The target was a DUF1795 domain-containing protein from Nesterenkonia jeotgali. Its binding site spanned a set of strands carrying several charged side chains, together with neighbouring loops and a helix that offered hydrophobic surface.

Target sequence: MSSPNSYDHPRSAVILYAPPEWDFDDSGLDDGLVIGRAREPELMGFHPNVTLIQVPLDGEVQTPEATLAGQQQAEPGLQSALRDYRLLQLDYDEVGAQEVPGVMRSAAHTTEEGVPVTLHQWVARRSGVEVSMTVTFPTALLPDWINISWMMRSALEWKETAS

The starting design was an 86-residue minibinder that met this site with its second and third helices.

Starting sequence: MLTLEEIFEKFKEEFQKLREEGREEKSSKDGSSDSIKASIKYSRKMKRAFFEFVYEFKEELQKKLSDPKEIHEAYIEFLRYFFRNL

Predicted starting complex, target first:
Amino acid sequence: MSSPNSYDHPRSAVILYAPPEWDFDDSGLDDGLVIGRAREPELMGFHPNVTLIQVPLDGEVQTPEATLAGQQQAEPGLQSALRDYRLLQLDYDEVGAQEVPGVMRSAAHTTEEGVPVTLHQWVARRSGVEVSMTVTFPTALLPDWINISWMMRSALEWKETAS
Amino acid sequence: MLTLEEIFEKFKEEFQKLREEGREEKSSKDGSSDSIKASIKYSRKMKRAFFEFVYEFKEELQKKLSDPKEIHEAYIEFLRYFFRNL
């Protein structure tokens, strides 16, 4: 069997890694969605989590510049959908163990339950797929979670897909 | 004992030193795809420094600001300064 804290499925473009004692829910995999969630809640009952979204591209340009432009266009929707949304950064970064050029978003918002959280989201396009990995944690725990989210970014493994 | 404002001023001083080093490195090179890689390298160096700072002062901040929402707002102010001036 694979490592107990990784998600690896034949229809996933990536292997997703998460901290120990997290669970994966891939009931949405047909729509490209995988959710990892800490088994134990943290501050204010919030479960830190990771959301993986994988979208097939139909000829879209796969450069980091095109990826950034797409994420800039997505900003109004995020601001509309997320309570108290505050964009902190949207800029280039490399995604995964293969260092695929893409973008990183850092933003703060408030959950429906009233928990102030920070998200770190990495987005890149490779081999006809756009992969988004979003790590969300309570903002008050920022010193504990910055490094965890960066390790998850660095561990994300892009597959040599057979298509 | 440092006040919250004194901690933030120490952060600004350390960040300004690192930023000046990074600006010199960035301005000495050209190339379009190389400029993205250089920008990422700079950003990661600065983010690592930010992490080390907030981690160093984590317990002192938690003693001063016991309410999670107050801690949240302090970290947001640090982050806004950091990214605005990166």

All structures and effects on binding described here were computed, and none was measured.

## Variant 1

I40V/R80E was superior to the starting design by the score and became the current lead. Binder Arg80, on helix 3, had only grazed target Leu88, whereas Glu80 formed a salt bridge with target Arg86. On helix 2, the smaller Val40 stayed against target Tyr92 and Asp93 but missed Glu94 in this model. The new charge pair was the likelier benefit, although neither swap was tested alone.

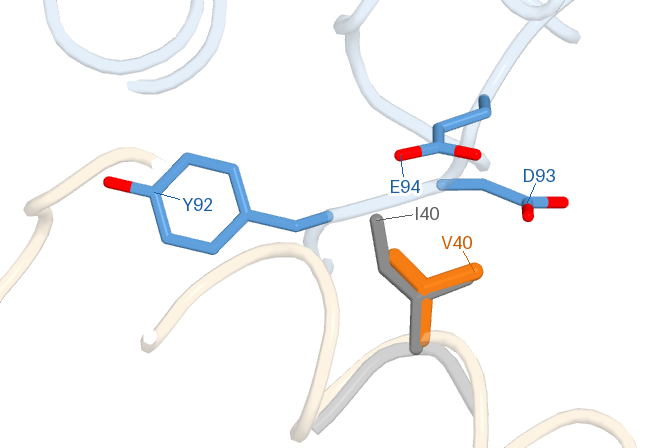
I40V beside target Tyr92, Asp93 and Glu94, with the old side chain in gray, the new one in orange and target residues in blue. Each close-up shows one of several predicted models, with close polar atoms joined by dashes; some don't hold up in repeat predictions, and the text doesn't count them.

## Variant 2

K58Y was predicted to bind far more weakly than the current lead. Binder Lys58 had rested on target Pro143 and paired with Asp144; with tyrosine there, the binder could not be placed reliably. Loss of the charge pair or a poorly accommodated ring may have been responsible.

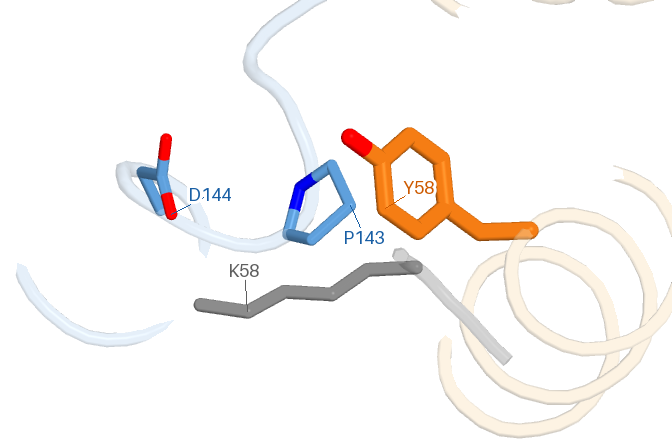
K58Y with target Pro143 and Asp144.

## Variant 3

Y75S/L86V was far inferior by the score, and its binding arrangement was uncertain. Binder Tyr75 had covered target Thr139, Ala140, Leu142 and Pro143, while Leu86 only brushed target Gln89. Serine cannot fill the space of an aromatic ring, making Y75S the more plausible cause.

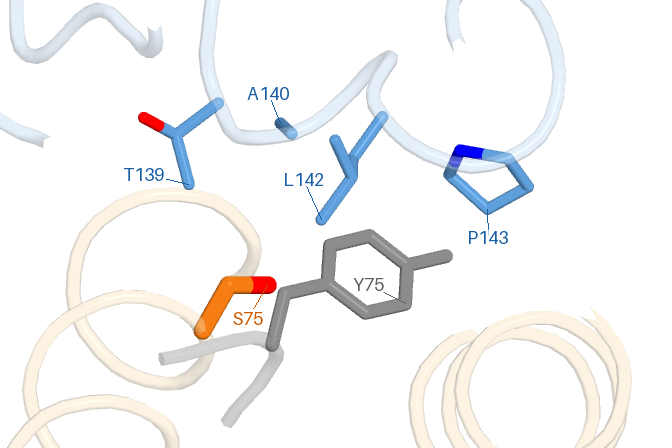
Y75S with target Thr139, Ala140, Leu142 and Pro143.

## Variant 4

K47R left predicted binding about the same and was not kept. Like the lysine, binder Arg47 hydrogen-bonded to target Gln89 and lay against Trp150. It also formed a salt bridge with target Asp93, which brought no evident gain, perhaps because binder Arg44 already paired with that acid.

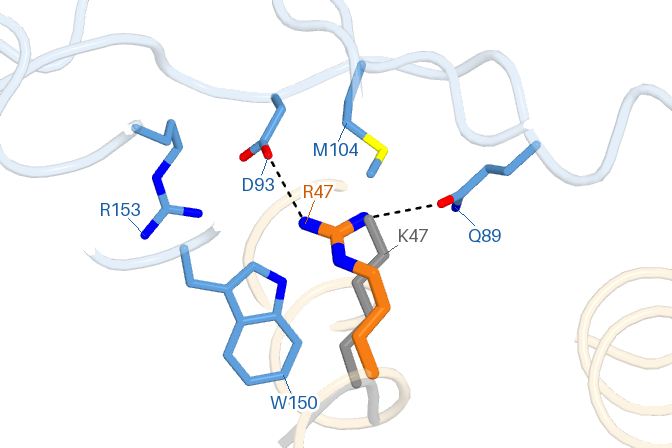
K47R among target Gln89, Asp93, Met104, Trp150 and Arg153.

## Variant 5

With Y55L, the design was predicted to bind more tightly, and the swap was carried forward. Binder Tyr55 had packed against target Pro143, which Leu55 scarcely reached, and binder Arg48 lost its contact with target Trp150. These contacts did not explain the improvement.

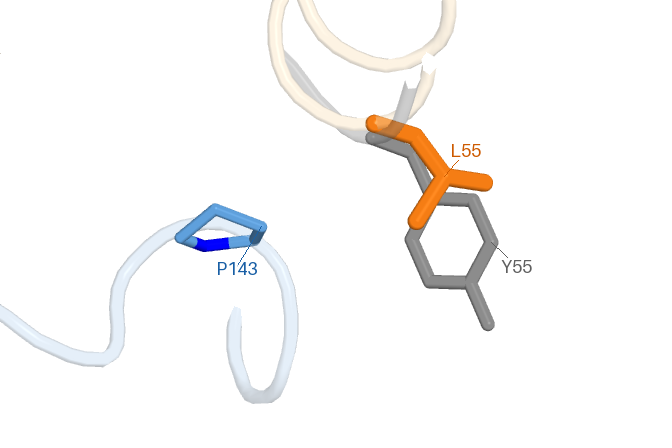
Y55L next to target Pro143.

## Variant 6

K47E/F50N/L55M/K58F was inferior to the current lead by the score. Binder Glu47 paired with target Arg153, but gave up the hydrogen bond to Gln89 and sat near the similarly charged Asp93. Asn50 lost most of the phenylalanine's packing on target Leu142 and Ile146. Binder Met55 and Phe58 both lay on target Pro143, and Phe58 also reached Ala140 and Leu142, but the bridge to Asp144 was gone. The added packing apparently could not offset the losses.

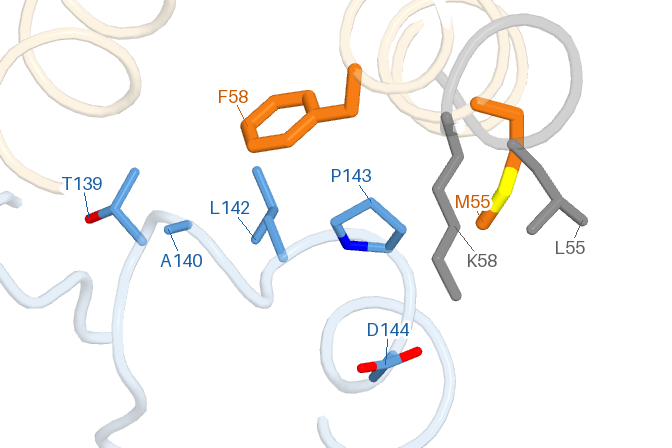
K58F and L55M with target Ala140, Leu142, Pro143 and Asp144.

## Variant 7

S39R/Q62Y/K69R/F83Y was predicted to bind more tightly and became the current lead. Binder Arg39 formed a salt bridge with target Asp91, which the short serine had hardly reached. Tyr62 hydrogen-bonded to the backbone of target Ala140, where glutamine had made no lasting contact. Arg69 merely grazed target Pro116, and Tyr83 preserved the packing on target Leu88 and Gln89. The new polar links plausibly helped, but packing also shifted elsewhere and no swap was isolated.

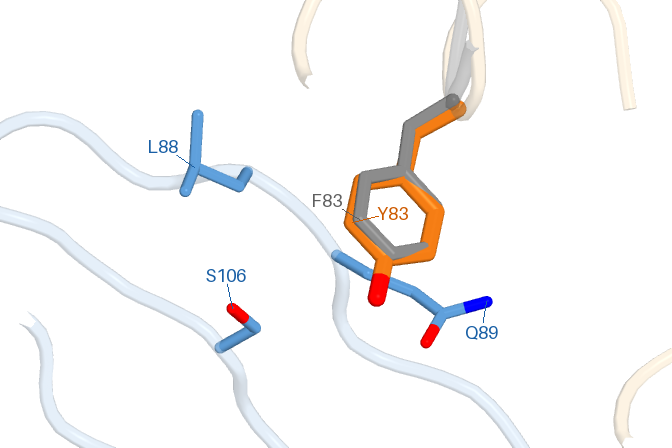
F83Y with target Leu88, Gln89 and Ser106.

## Variant 8

For K47A/Y83E, the prediction was weaker binding. Binder Ala47 still touched target Trp150 but could not hydrogen-bond to Gln89, and Glu83 kept target Leu88 while also losing Gln89. Releasing that glutamine from both binder helices may have accounted for the decline.

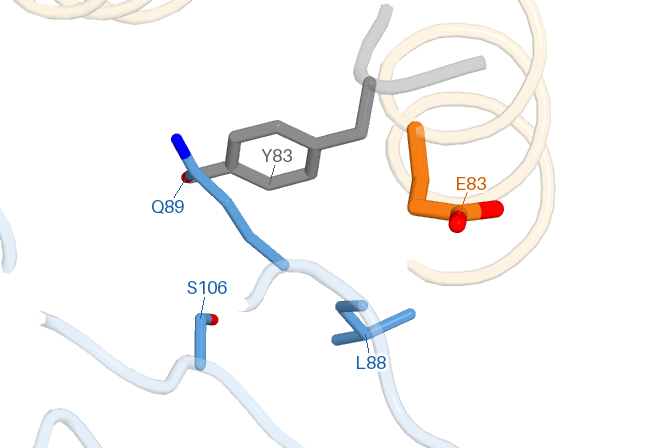
Y83E with target Leu88, Gln89 and Ser106.

## Variant 9

K37F/V40Y/R48L/L86W proved far inferior by the score. Binder Tyr40 extended to target Pro101 and the Gly102 backbone, but Phe37, Leu48 and Trp86 found no stable partner, whereas Arg48 had lain on target Trp150 in the current lead. Binder Arg44 and Lys47 also switched partners, losing their hydrogen bonds to target Glu94 and Gln89, respectively. The bulky tyrosine may have disturbed this polar network.

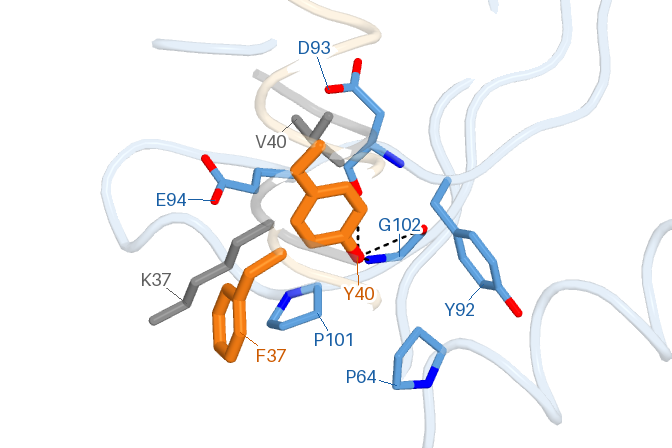
V40Y and K37F near target Tyr92, Asp93, Glu94, Pro101 and Gly102.

## Variant 10

I36V/L79F was predicted to bind more weakly. The shorter binder Val36 retained target Tyr92 but lost Pro64, while Phe79 touched target Leu142 as well as Leu88. Binder Ser43 and Tyr83 even gained hydrogen bonds to target Gln89, so the contacts gave no clear explanation.

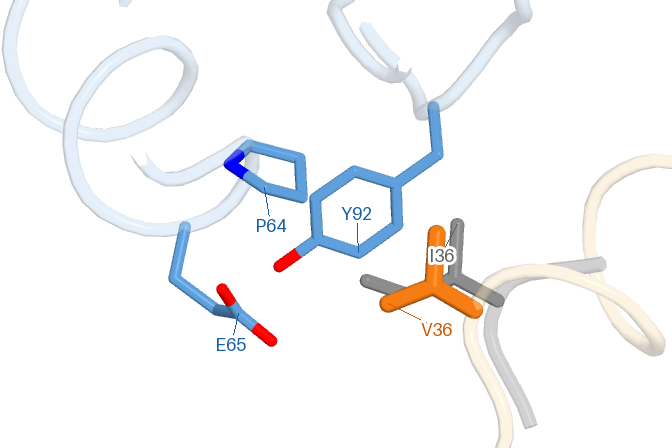
I36V with target Pro64, Glu65 and Tyr92.

## Variant 11

V40L/I76V was about level with the current lead by the score and was not adopted. Binder Leu40 kept target Glu94 but left Tyr92 and Asp93, and Val76 touched target Arg86 in place of Leu88, Ala108 and Thr139. These positions seemed to tolerate other aliphatic side chains, at least in combination.

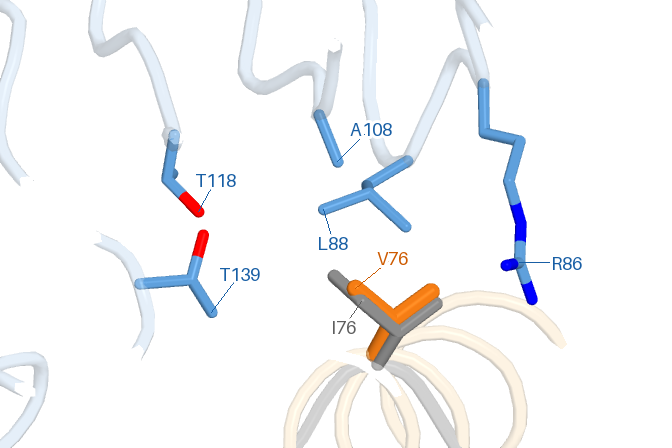
I76V among target Arg86, Leu88, Ala108, Thr118 and Thr139.

## Variant 12

K26F/R44K made little difference to predicted binding, and the current lead stood. Binder position 26 stayed clear of the target. Arg44 had bridged to target Asp93 and bonded to the Glu94 backbone, whereas Lys44 paired with the Glu94 side chain. Relief from the nearby positive charge of target Arg153 may have helped balance the exchange.

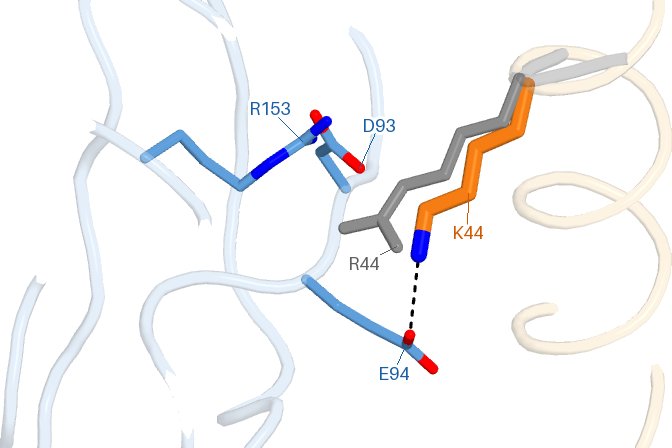
R44K with target Asp93, Glu94 and Arg153.

## Variant 13

R44F/F51R/Y62F/E80N was predicted to bind far more weakly. Binder Phe44 settled on target Trp150, abandoning Asp93 and Glu94, while Arg51 kept target Ile146 and Asn147 but lost Trp150. Phe62 lacked the hydroxyl to bond with target Ala140, and neutral Asn80 lost the salt bridge to target Arg86. Removing polar links across the interface together was the probable cause.

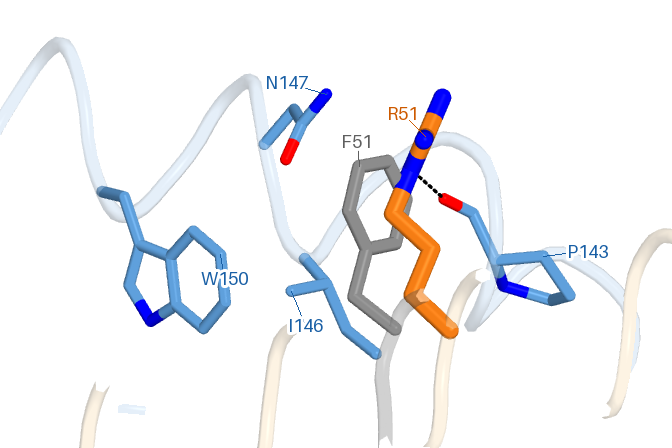
F51R with target Pro143, Ile146, Asn147 and Trp150.

## Variant 14

By the score, Y62F/I71K/Y83K/L86M was far inferior, and no dependable model of the complex emerged. In the current lead, binder Tyr62 and Ile71 had met target Ala140, Tyr83 had covered target Leu88 and Gln89, and Leu86 had been peripheral. Placing charged lysines at two packing positions may have been costly.

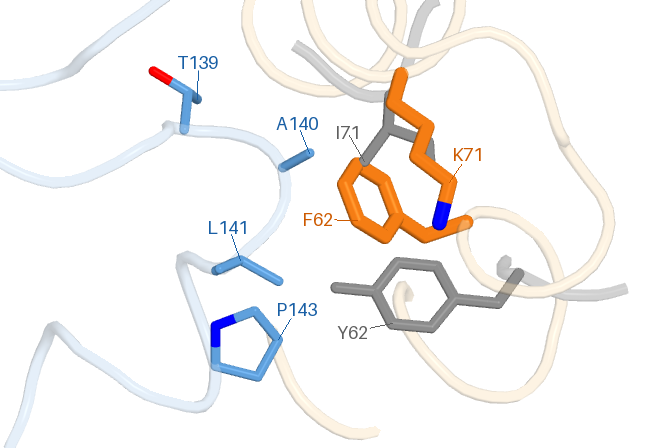
Y62F and I71K, overlaid on the earlier design's pose, near target Thr139, Ala140, Leu141 and Pro143.

## Variant 15

F51K was predicted to bind about as tightly as the current lead and was not kept. Binder Lys51 retained target Ile146 and Trp150 while losing Asn147, and binder Phe50, Leu55 and Tyr75 picked up packing nearby. The lysine's hydrocarbon stem presumably stood in for part of the ring.

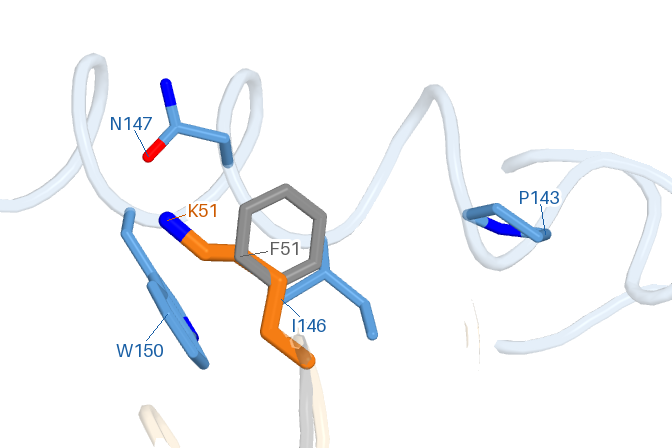
F51K with target Pro143, Ile146, Asn147 and Trp150.

## Variant 16

I36R/K47A/F51R/Y62H was comparable by the score, leaving the current lead in place. Binder Arg36 kept the isoleucine's packing and added a salt bridge to target Glu65, and Arg51 preserved the phenylalanine's contacts. Ala47 and His62 lost the hydrogen bonds to target Gln89 and Ala140, respectively. Either the gains offset these losses or the two bonds mattered only modestly.

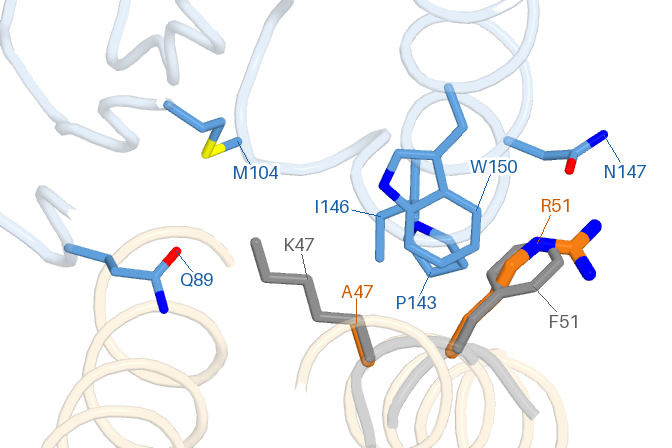
F51R and K47A near target Gln89, Ile146, Asn147 and Trp150.

## Variant 17

Much weaker binding was predicted for R44K/Y62M/P68L/Y75F. Binder Lys44 paired with target Glu94 and Glu99 instead of Asp93, Met62 lost the bond to target Ala140, and Leu68 kept target Met44 but not Leu43. Phe75 retained the tyrosine's packing, while binder Phe51 lost target Trp150. Because R44K had been tolerated earlier, the other swaps or their combination seemed more likely responsible.

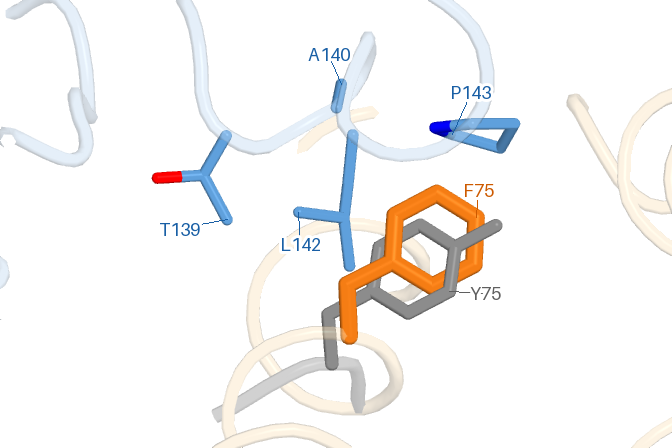
Y75F with target Thr139, Ala140, Leu142 and Pro143.

## Variant 18

G31S/P68L was inferior by the score. Binder position 31 remained off the interface, and Leu68 touched target Leu43 and Met44 as proline had. Elsewhere, binder Ile36 lost target Pro64 while other packing was gained. The contacts did not settle the cause; glycine and proline may have supported backbone shapes that suited their replacements less well.

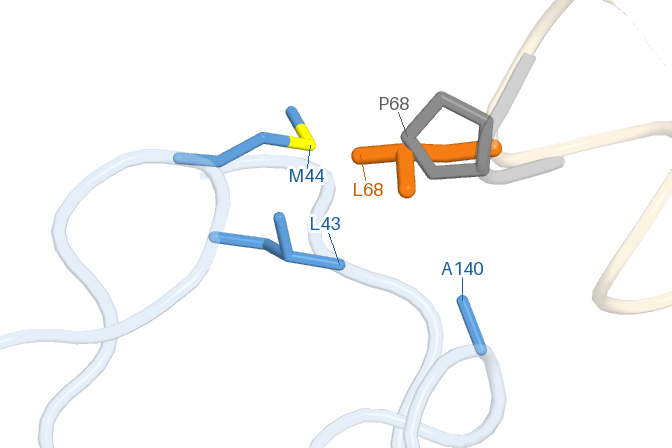
P68L with target Leu43, Met44 and Ala140.

## Final design and target preferences

The best design was variant 7, which carried S39R/I40V/Y55L/Q62Y/K69R/R80E/F83Y relative to the start. It was predicted to bind far more tightly than the starting design, and its interface was modelled with confidence.

Final sequence: MLTLEEIFEKFKEEFQKLREEGREEKSSKDGSSDSIKARVKYSRKMKRAFFEFVLEFKEELYKKLSDPREIHEAYIEFLEYFYRNL

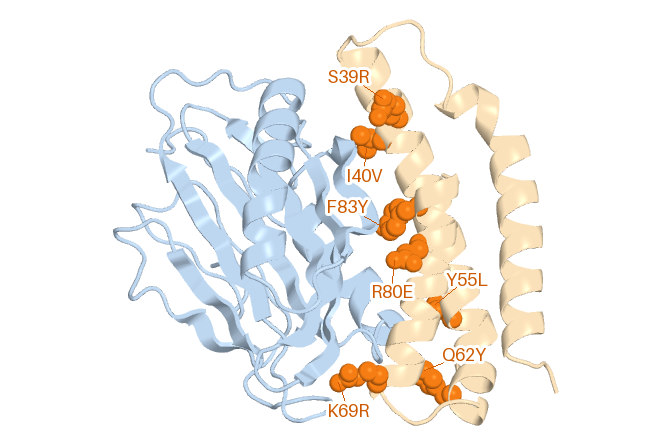
The final complex, with the target in pale blue, the binder in pale orange and side chains that differ from the start as orange spheres.

The predictions favored a binder that covered the target patch from Thr139 to Ile146 with an aromatic residue at binder position 75 and hydrophobic ones at 50, 54 and 71. Binder Ile76, Leu79 and a ring at 83 extended this surface over target Leu88. Around it, the favored design paired binder Lys58 with target Asp144, Glu80 with target Arg86, Arg39 with target Asp91, and a basic residue at 44 with target Asp93 or Glu94. Binder Lys47 and Tyr62 added hydrogen bonds, though these appeared replaceable in one combination.

Single swaps supported lysine over tyrosine at binder position 58 and leucine over tyrosine at 55, and showed tolerance for arginine at 47 and lysine at 51. The other preferences were inferred from combined swaps or modelled contacts and were less certain. On that basis, the predictions favored keeping binder Pro68 and an aliphatic residue at 40, and disfavored shrinking Tyr75, placing charge at 71 or 83, or stripping away several salt bridges at once.